Recognition of a Sinomicrobium DUF1905 protein by a helical minibinder

A tyrosine on one of the target's helices distinguishes this site, offering an aromatic ring for packing amid lysines and arginines. The target is a DUF1905 domain-containing protein from Sinomicrobium, and its partner is an 83-residue minibinder.

Target sequence: MISFSSHIAKMDSPIWTYIIPVPDEAAKQLSRSRRVICRFDGQVKKHTSLMPSGDGSFFILLSKKEMAQLGLKTGDAIYVETEEDLSDYGTPMDEALQAVLDSDPEGAGFFEALPPGKKRTLIQMIGKIKNEALKIQRSVIILDHLKMTSGKVDYKLLQQQFRERKI

Starting binder: SPIREKLKSLLEEAESLAENEDFKAFEDVFMDVMQHFFDNEELADDLLEELIFEVWEAIAADLSDPKYAEEALFTTRMMIALV

A model of the two together, with the target as the first chain:
């Protein structure tokens, strides 16, 4: 676990993206993987990346939602606790998706054979859904998709399958 | 590289469609962006991956809502700058 104090800044771009500059000493200790698990002021936990700024330094992105959860604005101080994210997916597994994976060994076999980035994207498509019935429905659709494609993600077909299923 | 050039071309097409408020076509082209990005390991980049997901969330929410359309367009432009 590496911790440091920093501040909220904005990226110099047309997008109002908030960043946290990472001190060089902290970045050196984490630079191998660049995927990290962060806690911000002891509260918000985020699986994310250290982003290169192009001058050899790194920063962490914060979304507008995360800024609102923290009650922060540009210029505010922030305390960050970081560690390397060595998890299998680089994101927390969703309980509804895990339950569907447990009930469908064939679909689970295709899912686990996917490259890490594809697995992470599919988990995130489920994990951010608020409606529990919809989480389960999309998890089932994702596994049916992988069976239909023999373990490949076809994003146009998957999106079509989501739209065609009415519950 | 031709693979990187294709990614940029797809993103520029998506940007144009979002500027013209053709969100059905935007979504379709953005699925091609996702497909090309994830199928080509030489394109792997953690920041681009996170931005791709941010656009997908806006698509999944509702691009007819100006809030999500604006987020999708700005995020697509950010990706173009990084490619």
């Amino acid at each position: 676990m590496i911790s440091f104090s920093s501040h909220i800044a904005k990226m110099d771009s047309p997008i109002w993206t908030y960043i946290i500059p990472v001190p060089d000493e902290a970045a050196k200790q984490l630079s191998r993987s660049r995927r990290v698990i962060c806690r911000f002021d002891g509260q918000v936990k985020k699986h994310t990346s250290l982003m290169p700024s192009g001058d050899g330094s790194f920063f962490i992105l914060l979304s507008k939602k995360e800024m609102a959860q923290l009650g922060l604005k540009t210029g505010d101080a922030i305390y960050v606790e970081t560690e390397e994210d060595l998890s299998d997916y680089g994101t927390p597994m969703d309980e509804a998706l895990q339950a569907v994976l447990d009930s469908d060994p064939e679909g689970a076999g295709f899912f686990e054979a996917l490259p890490p980035g594809k697995k992470r994207t599919l988990i995130q498509m489920i994990g951010k859904i608020k409606n529990e019935a919809l989480k389960i429905q999309r998890s089932v659709i994702i596994l049916d998709h992988l069976k239909m494609t023999s373990g490949k993600v076809d994003y146009k077909l998957l999106q079509q399958q989501f739209r065609e299923r009415k519950i | 590289s031709p693979i990187r050039e294709k990614l940029k071309s797809l993103l520029e097409e998506a940007e144009s469609l979002a500027e013209n408020e053709d969100f059905k076509a935007f979504e379709d082209v953005f699925m091609d962006v996702m497909q090309h990005f994830f199928d080509n390991e030489e394109l792997a980049d953690d920041l681009l991956e996170e931005l791709i997901f941010e656009v997908w969330e806006a698509i999944a929410a509702d691009l007819s809502d100006p809030k999500y359309a604006e987020e999708a367009l700005f995020t697509t432009r950010m990706m173009i700058a990084l490619v």

The binder's second helix lies against that tyrosine, Tyr155, while its third runs from the target's strand around Thr48 to the helix bearing Met125. All structures and changes in binding described here are computed, with none measured. Each mutant alters the binder and is compared with the working design, the best so far.

1. With Glu50Phe in place, the binder is predicted to hold the target more loosely. The glutamate hydrogen-bonds to target Thr48, which a phenyl ring cannot do. The mutant has no reliable modelled position, so the lost bond is only a likely cause. Glu50 stays.

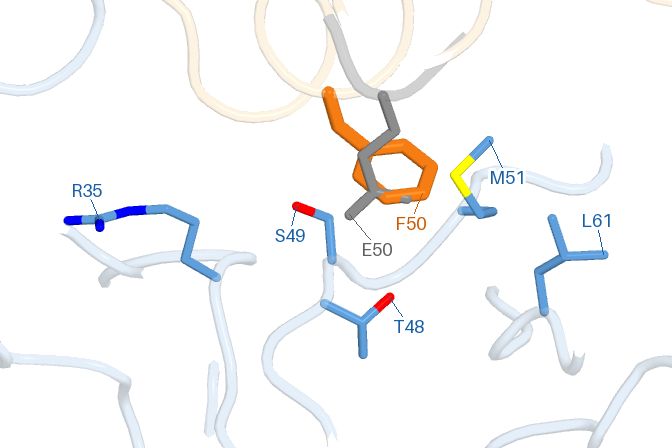
Glu50Phe is shown near target Thr48, Ser49 and Leu61, with the old side chain gray, the new one orange and target residues blue. In every panel, a dashed line is a polar contact in that particular model; the text counts only contacts that most of the models share.

2. The modelled grip of the Met31Ile, Asp32Ala and Glu49Gln mutant is far looser than before. Met31 rests against target Tyr155, Lys156 and Gln159, while Asp32 and Glu49 pair with target Lys156 and Arg120, respectively. Removing acids from beside basic residues is plausibly costly, but the mutant cannot be placed with confidence, and no substitution can be singled out. None is kept.

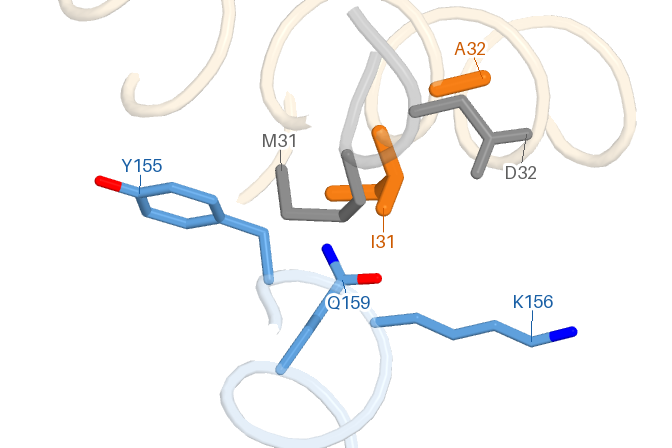
Met31Ile and Asp32Ala are shown with target Tyr155, Lys156 and Gln159.

3. The Gln35Met, Phe38Ser and Phe74Lys mutant is expected to lose affinity and is set aside. Methionine cannot reproduce Gln35's hydrogen bonds to the backbone of target Val153 and Tyr155. Serine is probably too small to replace Phe38 against target Gly117, Lys118, Thr121 and Tyr155. Phe74 has no lasting contact at this stage, and the new geometry is uncertain.

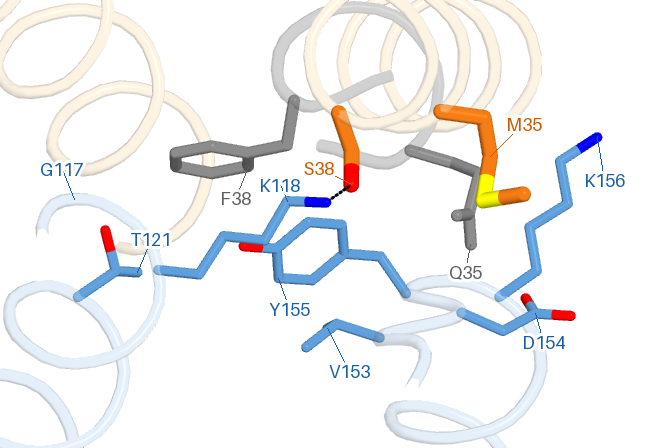
Phe38Ser and Gln35Met appear with target Lys118, Thr121, Val153 and Tyr155.

4. The binding prediction for Gln35Phe is a loss. No dependable arrangement emerges, but a bulky nonpolar ring presumably leaves glutamine's partners on the target backbone unsatisfied. The working design is unchanged.

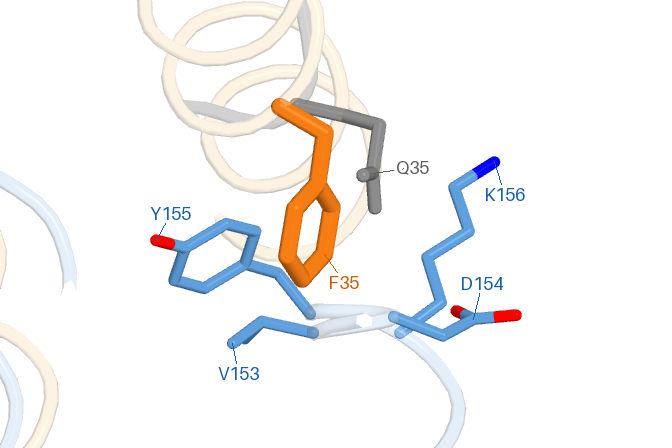
Gln35Phe is laid onto the earlier design's pose beside target Val153, Asp154 and Tyr155.

5. Once Gln35Asn is introduced, the binder is predicted to bind far more tightly. Shorter by one methylene, asparagine keeps the hydrogen bond to the backbone of target Tyr155 and exchanges the one to Val153 for bonding and packing with Asp154. Elsewhere, binder Asp46 gains a salt bridge to target Arg35. The position seems to suit an amide of shorter reach. This mutant becomes the working design.

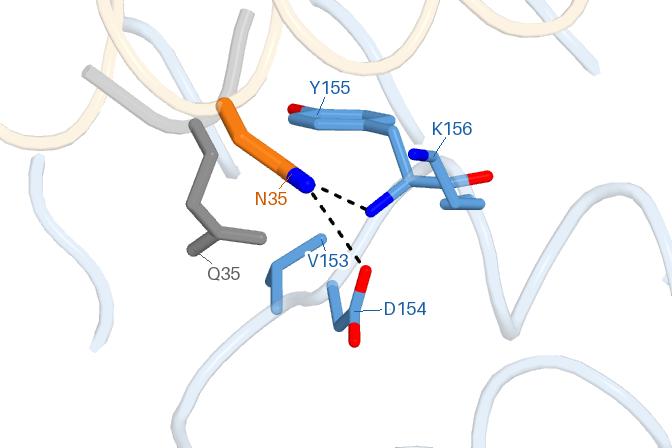
Gln35Asn is shown with target Val153, Asp154 and Tyr155.

6. The Met34Tyr mutant's computed grip is much looser. Methionine lies against target Tyr155, and a rigid, wider ring may not fit where that flexible chain does, although there is no trustworthy structure to confirm this. Met34 remains.

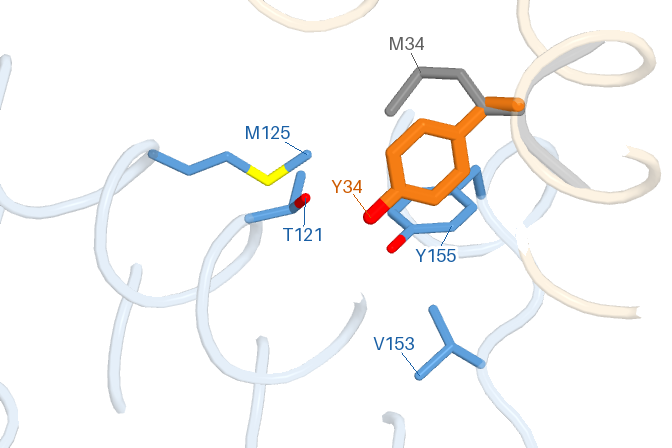
Met34Tyr is laid onto the earlier design's pose near target Thr121, Met125 and Tyr155.

7. The Glu27Asp, Asn35Gln and Trp56Tyr mutant is predicted to lose a great deal of affinity. Asp27 still bonds to target Gln159 but lacks the salt bridge to Arg163. Gln35 gives up target Asp154, and Tyr56 touches target Met125 without tryptophan's hydrogen bond to Gln159. The reversal at position 35 probably contributes, given mutant 5, while the other shares are unknown. All are dropped.

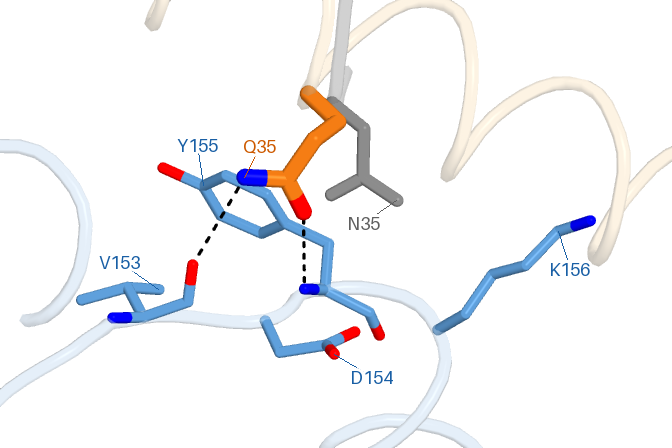
Asn35Gln appears beside target Val153, Asp154, Tyr155 and Lys156.

8. The forecast for Asn35Gln, Glu41Asp and Phe74Lys together is a large loss of binding. Gln35 again forfeits target Asp154, Lys74 loses the contact that phenylalanine now makes with target Trp16, and position 41 has no regular partner either way. The binder also shifts, and its Asp46 loses the bridge to target Arg35. The working design stands.

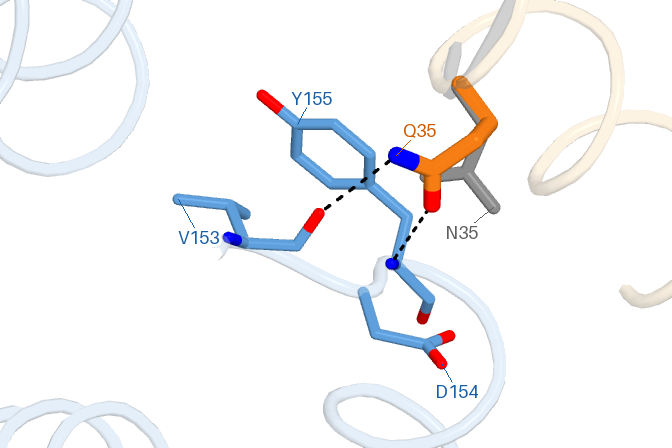
Asn35Gln is shown with target Val153, Asp154 and Tyr155, with the old binder laid onto the new pose.

9. With Leu47Ser, Glu54Met and Ala69Gln, the binder is modelled to bind more tightly. Ser47 trades leucine's packing on target Met51 for a hydrogen bond to the backbone of Leu50, while binder Leu51 takes up contact with Met51. Met54 settles against target Leu61, which glutamate only grazed, and position 69 stays out of contact. Both the new bond and the better nonpolar match could help. All three substitutions are carried forward.

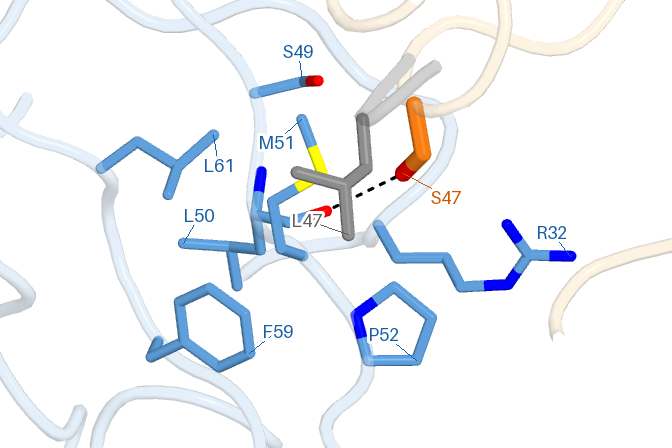
Leu47Ser is shown with target Leu50, Met51 and Pro52.

10. The Asp46Pro mutant's predicted grip is tighter than before. Aspartate touches target Ser33 and forms a salt bridge with Arg35, whereas proline simply rests against Arg35. Contacts alone do not explain the gain, but the residue begins the binder's third helix, where proline may steady the backbone. Pro46 joins the working design.

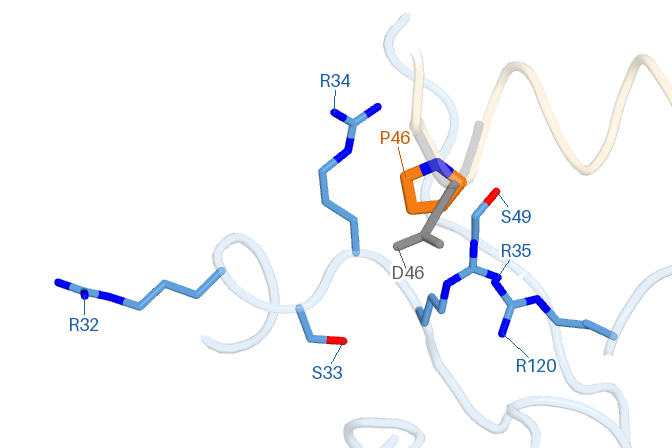
Asp46Pro appears with target Ser33, Arg34 and Arg35.

11. The Asn35Gln, Ser47Gln and Thr75Ile mutant is expected to lose affinity. Gln47 preserves the bond to the backbone of target Leu50 and adds contact with Pro52, while neither residue at 75 engages the target. Gln35 once more lacks the bond to target Asp154, making it the likeliest cause. Nothing is retained.

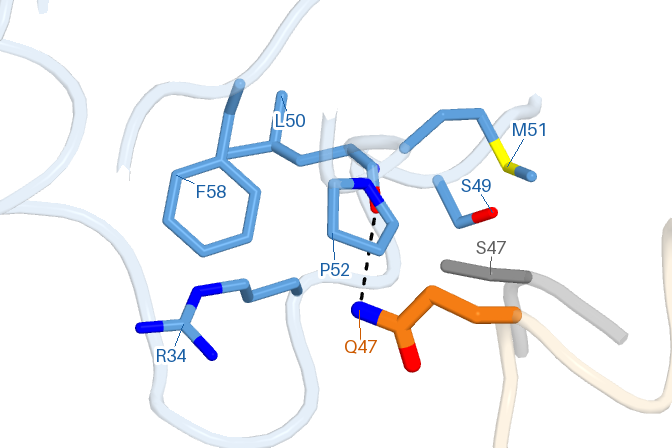
Ser47Gln is shown beside target Leu50, Met51 and Pro52.

12. The binding prediction for Asp45Ala, Ser47Asp and Glu50Asp is essentially no change. Ala45 loses a salt bridge to target Arg34, but Asp47 gains one to target Arg32. Asp50 keeps its bonds to target Ser49, releases Thr48 and pairs with Arg35 in place of binder Glu49. These exchanges may roughly cancel, and the working design stays as it is.

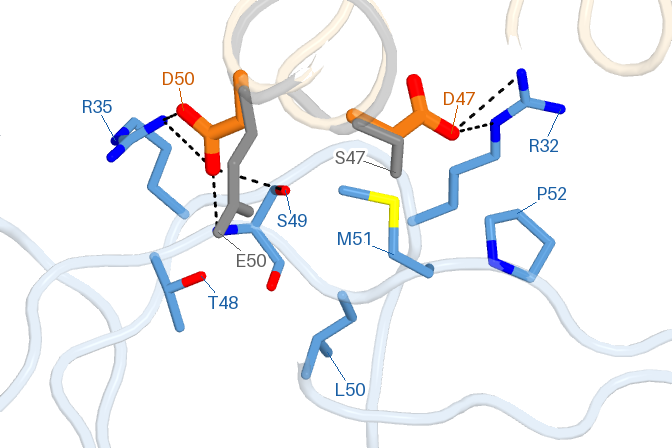
Glu50Asp and Ser47Asp appear with target Arg32, Arg35, Thr48 and Ser49.

13. With Glu70Ile in place, the binder is predicted to bind about as before. Glutamate has no persistent partner, whereas isoleucine meets target Pro14 and Ile15. Binder Phe74 meanwhile gains target Pro14 and loses Met11. Extra packing here apparently adds little, and Glu70 is kept.

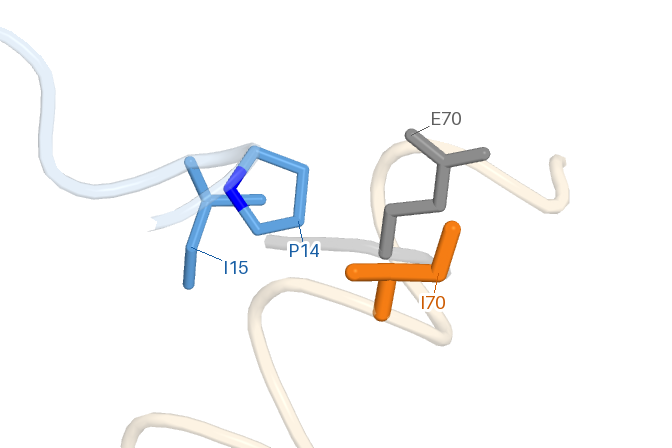
Glu70Ile is shown with target Pro14 and Ile15.

14. The Thr75Leu mutant's computed grip is scarcely different. Neither side chain holds a contact with the target, which fits the result, although binder Phe74 picks up target Pro14. Thr75 stays.

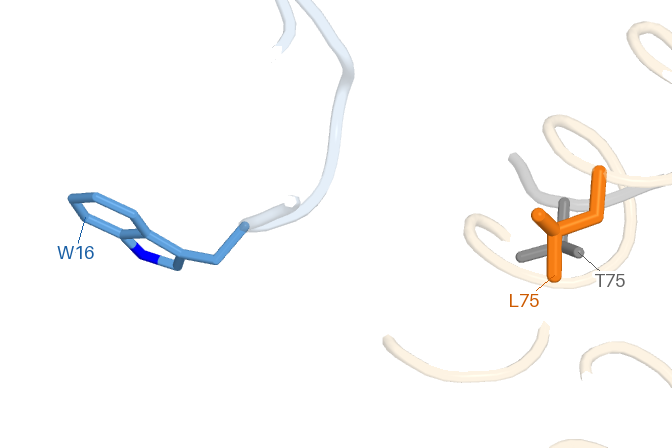
Thr75Leu appears near target Trp16.

15. The Asp32Glu, Glu49Asn and Glu50Met mutant is predicted to lose much of its affinity. Glu32 keeps the charge but loses target Lys156. Asn49 replaces salt bridges to target Arg35 and Arg120 with a hydrogen bond to Gln124. Met50 exchanges bonds to target Thr48 and Ser49 for packing on Met51 and Leu61, and binder Asn35 also loses its bond to target Asp154. The combined polar losses probably outweigh the new contacts, and the mutant is discarded.

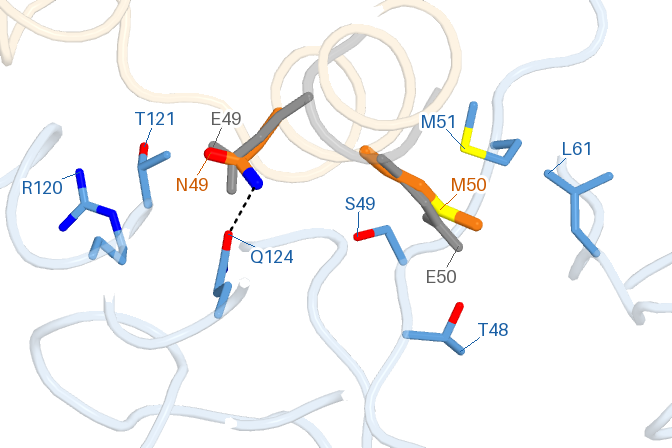
Glu50Met and Glu49Asn are shown with target Thr48, Ser49, Leu61, Arg120 and Gln124.

16. The forecast for Phe74Arg is about the same binding. Phenylalanine lies against target Met11, Ser13 and Ile15, while arginine hydrogen-bonds to Ser13 and Thr17. This target loop seems to accept either kind of contact. Phe74 remains.

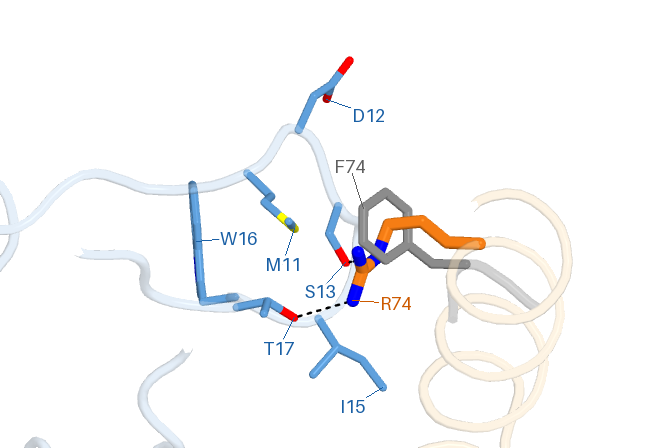
Phe74Arg appears with target Met11, Ser13, Ile15 and Thr17.

17. Once Pro46Ile is introduced, the binder is modelled to bind far more loosely. Isoleucine fails to keep proline's contact with target Arg35. Binder Glu49 loses its bridge to the same arginine, and binder Glu27 its hydrogen bond to target Gln159. A beta-branched residue may suit the start of this helix less well than either proline or aspartate. Pro46 is retained.

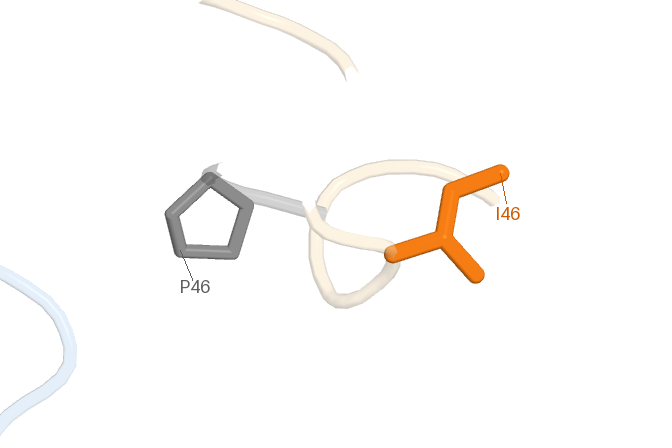
Pro46Ile is shown with the old binder laid onto the new pose and no target residue near enough to draw.

The best design overall is mutant 10, which carries Gln35Asn, Asp46Pro, Leu47Ser, Glu54Met and Ala69Gln. It is predicted to bind far better than the starting binder, and its interface is modelled with confidence.

Final binder: SPIREKLKSLLEEAESLAENEDFKAFEDVFMDVMNHFFDNEELADPSLEELIFMVWEAIAADLSDPKYQEEALFTTRMMIALV

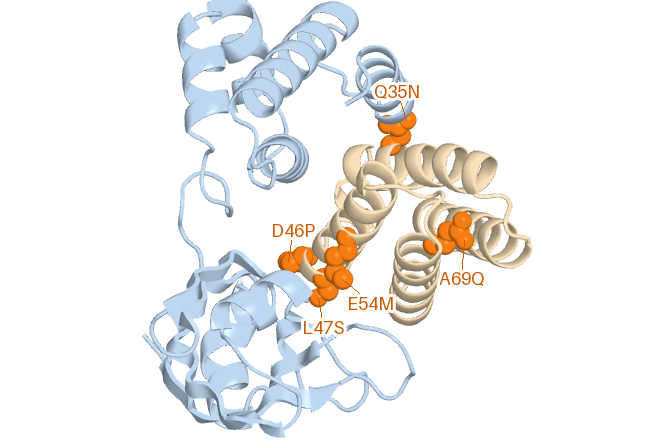
The whole final complex shows the target in pale blue and the binder in pale orange, with side chains that differ from the start as orange spheres.

The predictions favor a close fit around target Tyr155, supplied by binder Met31, Met34 and Phe38, with the short amide of Asn35 bonding to target Asp154 and the neighboring backbone. They also favor acids facing the target's basic residues: binder Glu27 at Arg163, Asp32 at Lys156, and Glu49 between Arg35 and Arg120, although these were changed only in combination with other positions.

On the binder's third helix, the favored pattern is proline at 46, a hydrogen-bonding acid at 50, and aromatic Phe53 and Trp56 against target Met125. Polar Ser47 and nonpolar Met54 are supported only as part of a group. Single substitutions at binder positions 70, 74 and 75 make little predicted difference. The models argue against glutamine or phenylalanine at 35, tyrosine at 34, isoleucine at 46 and nonpolar side chains at 50.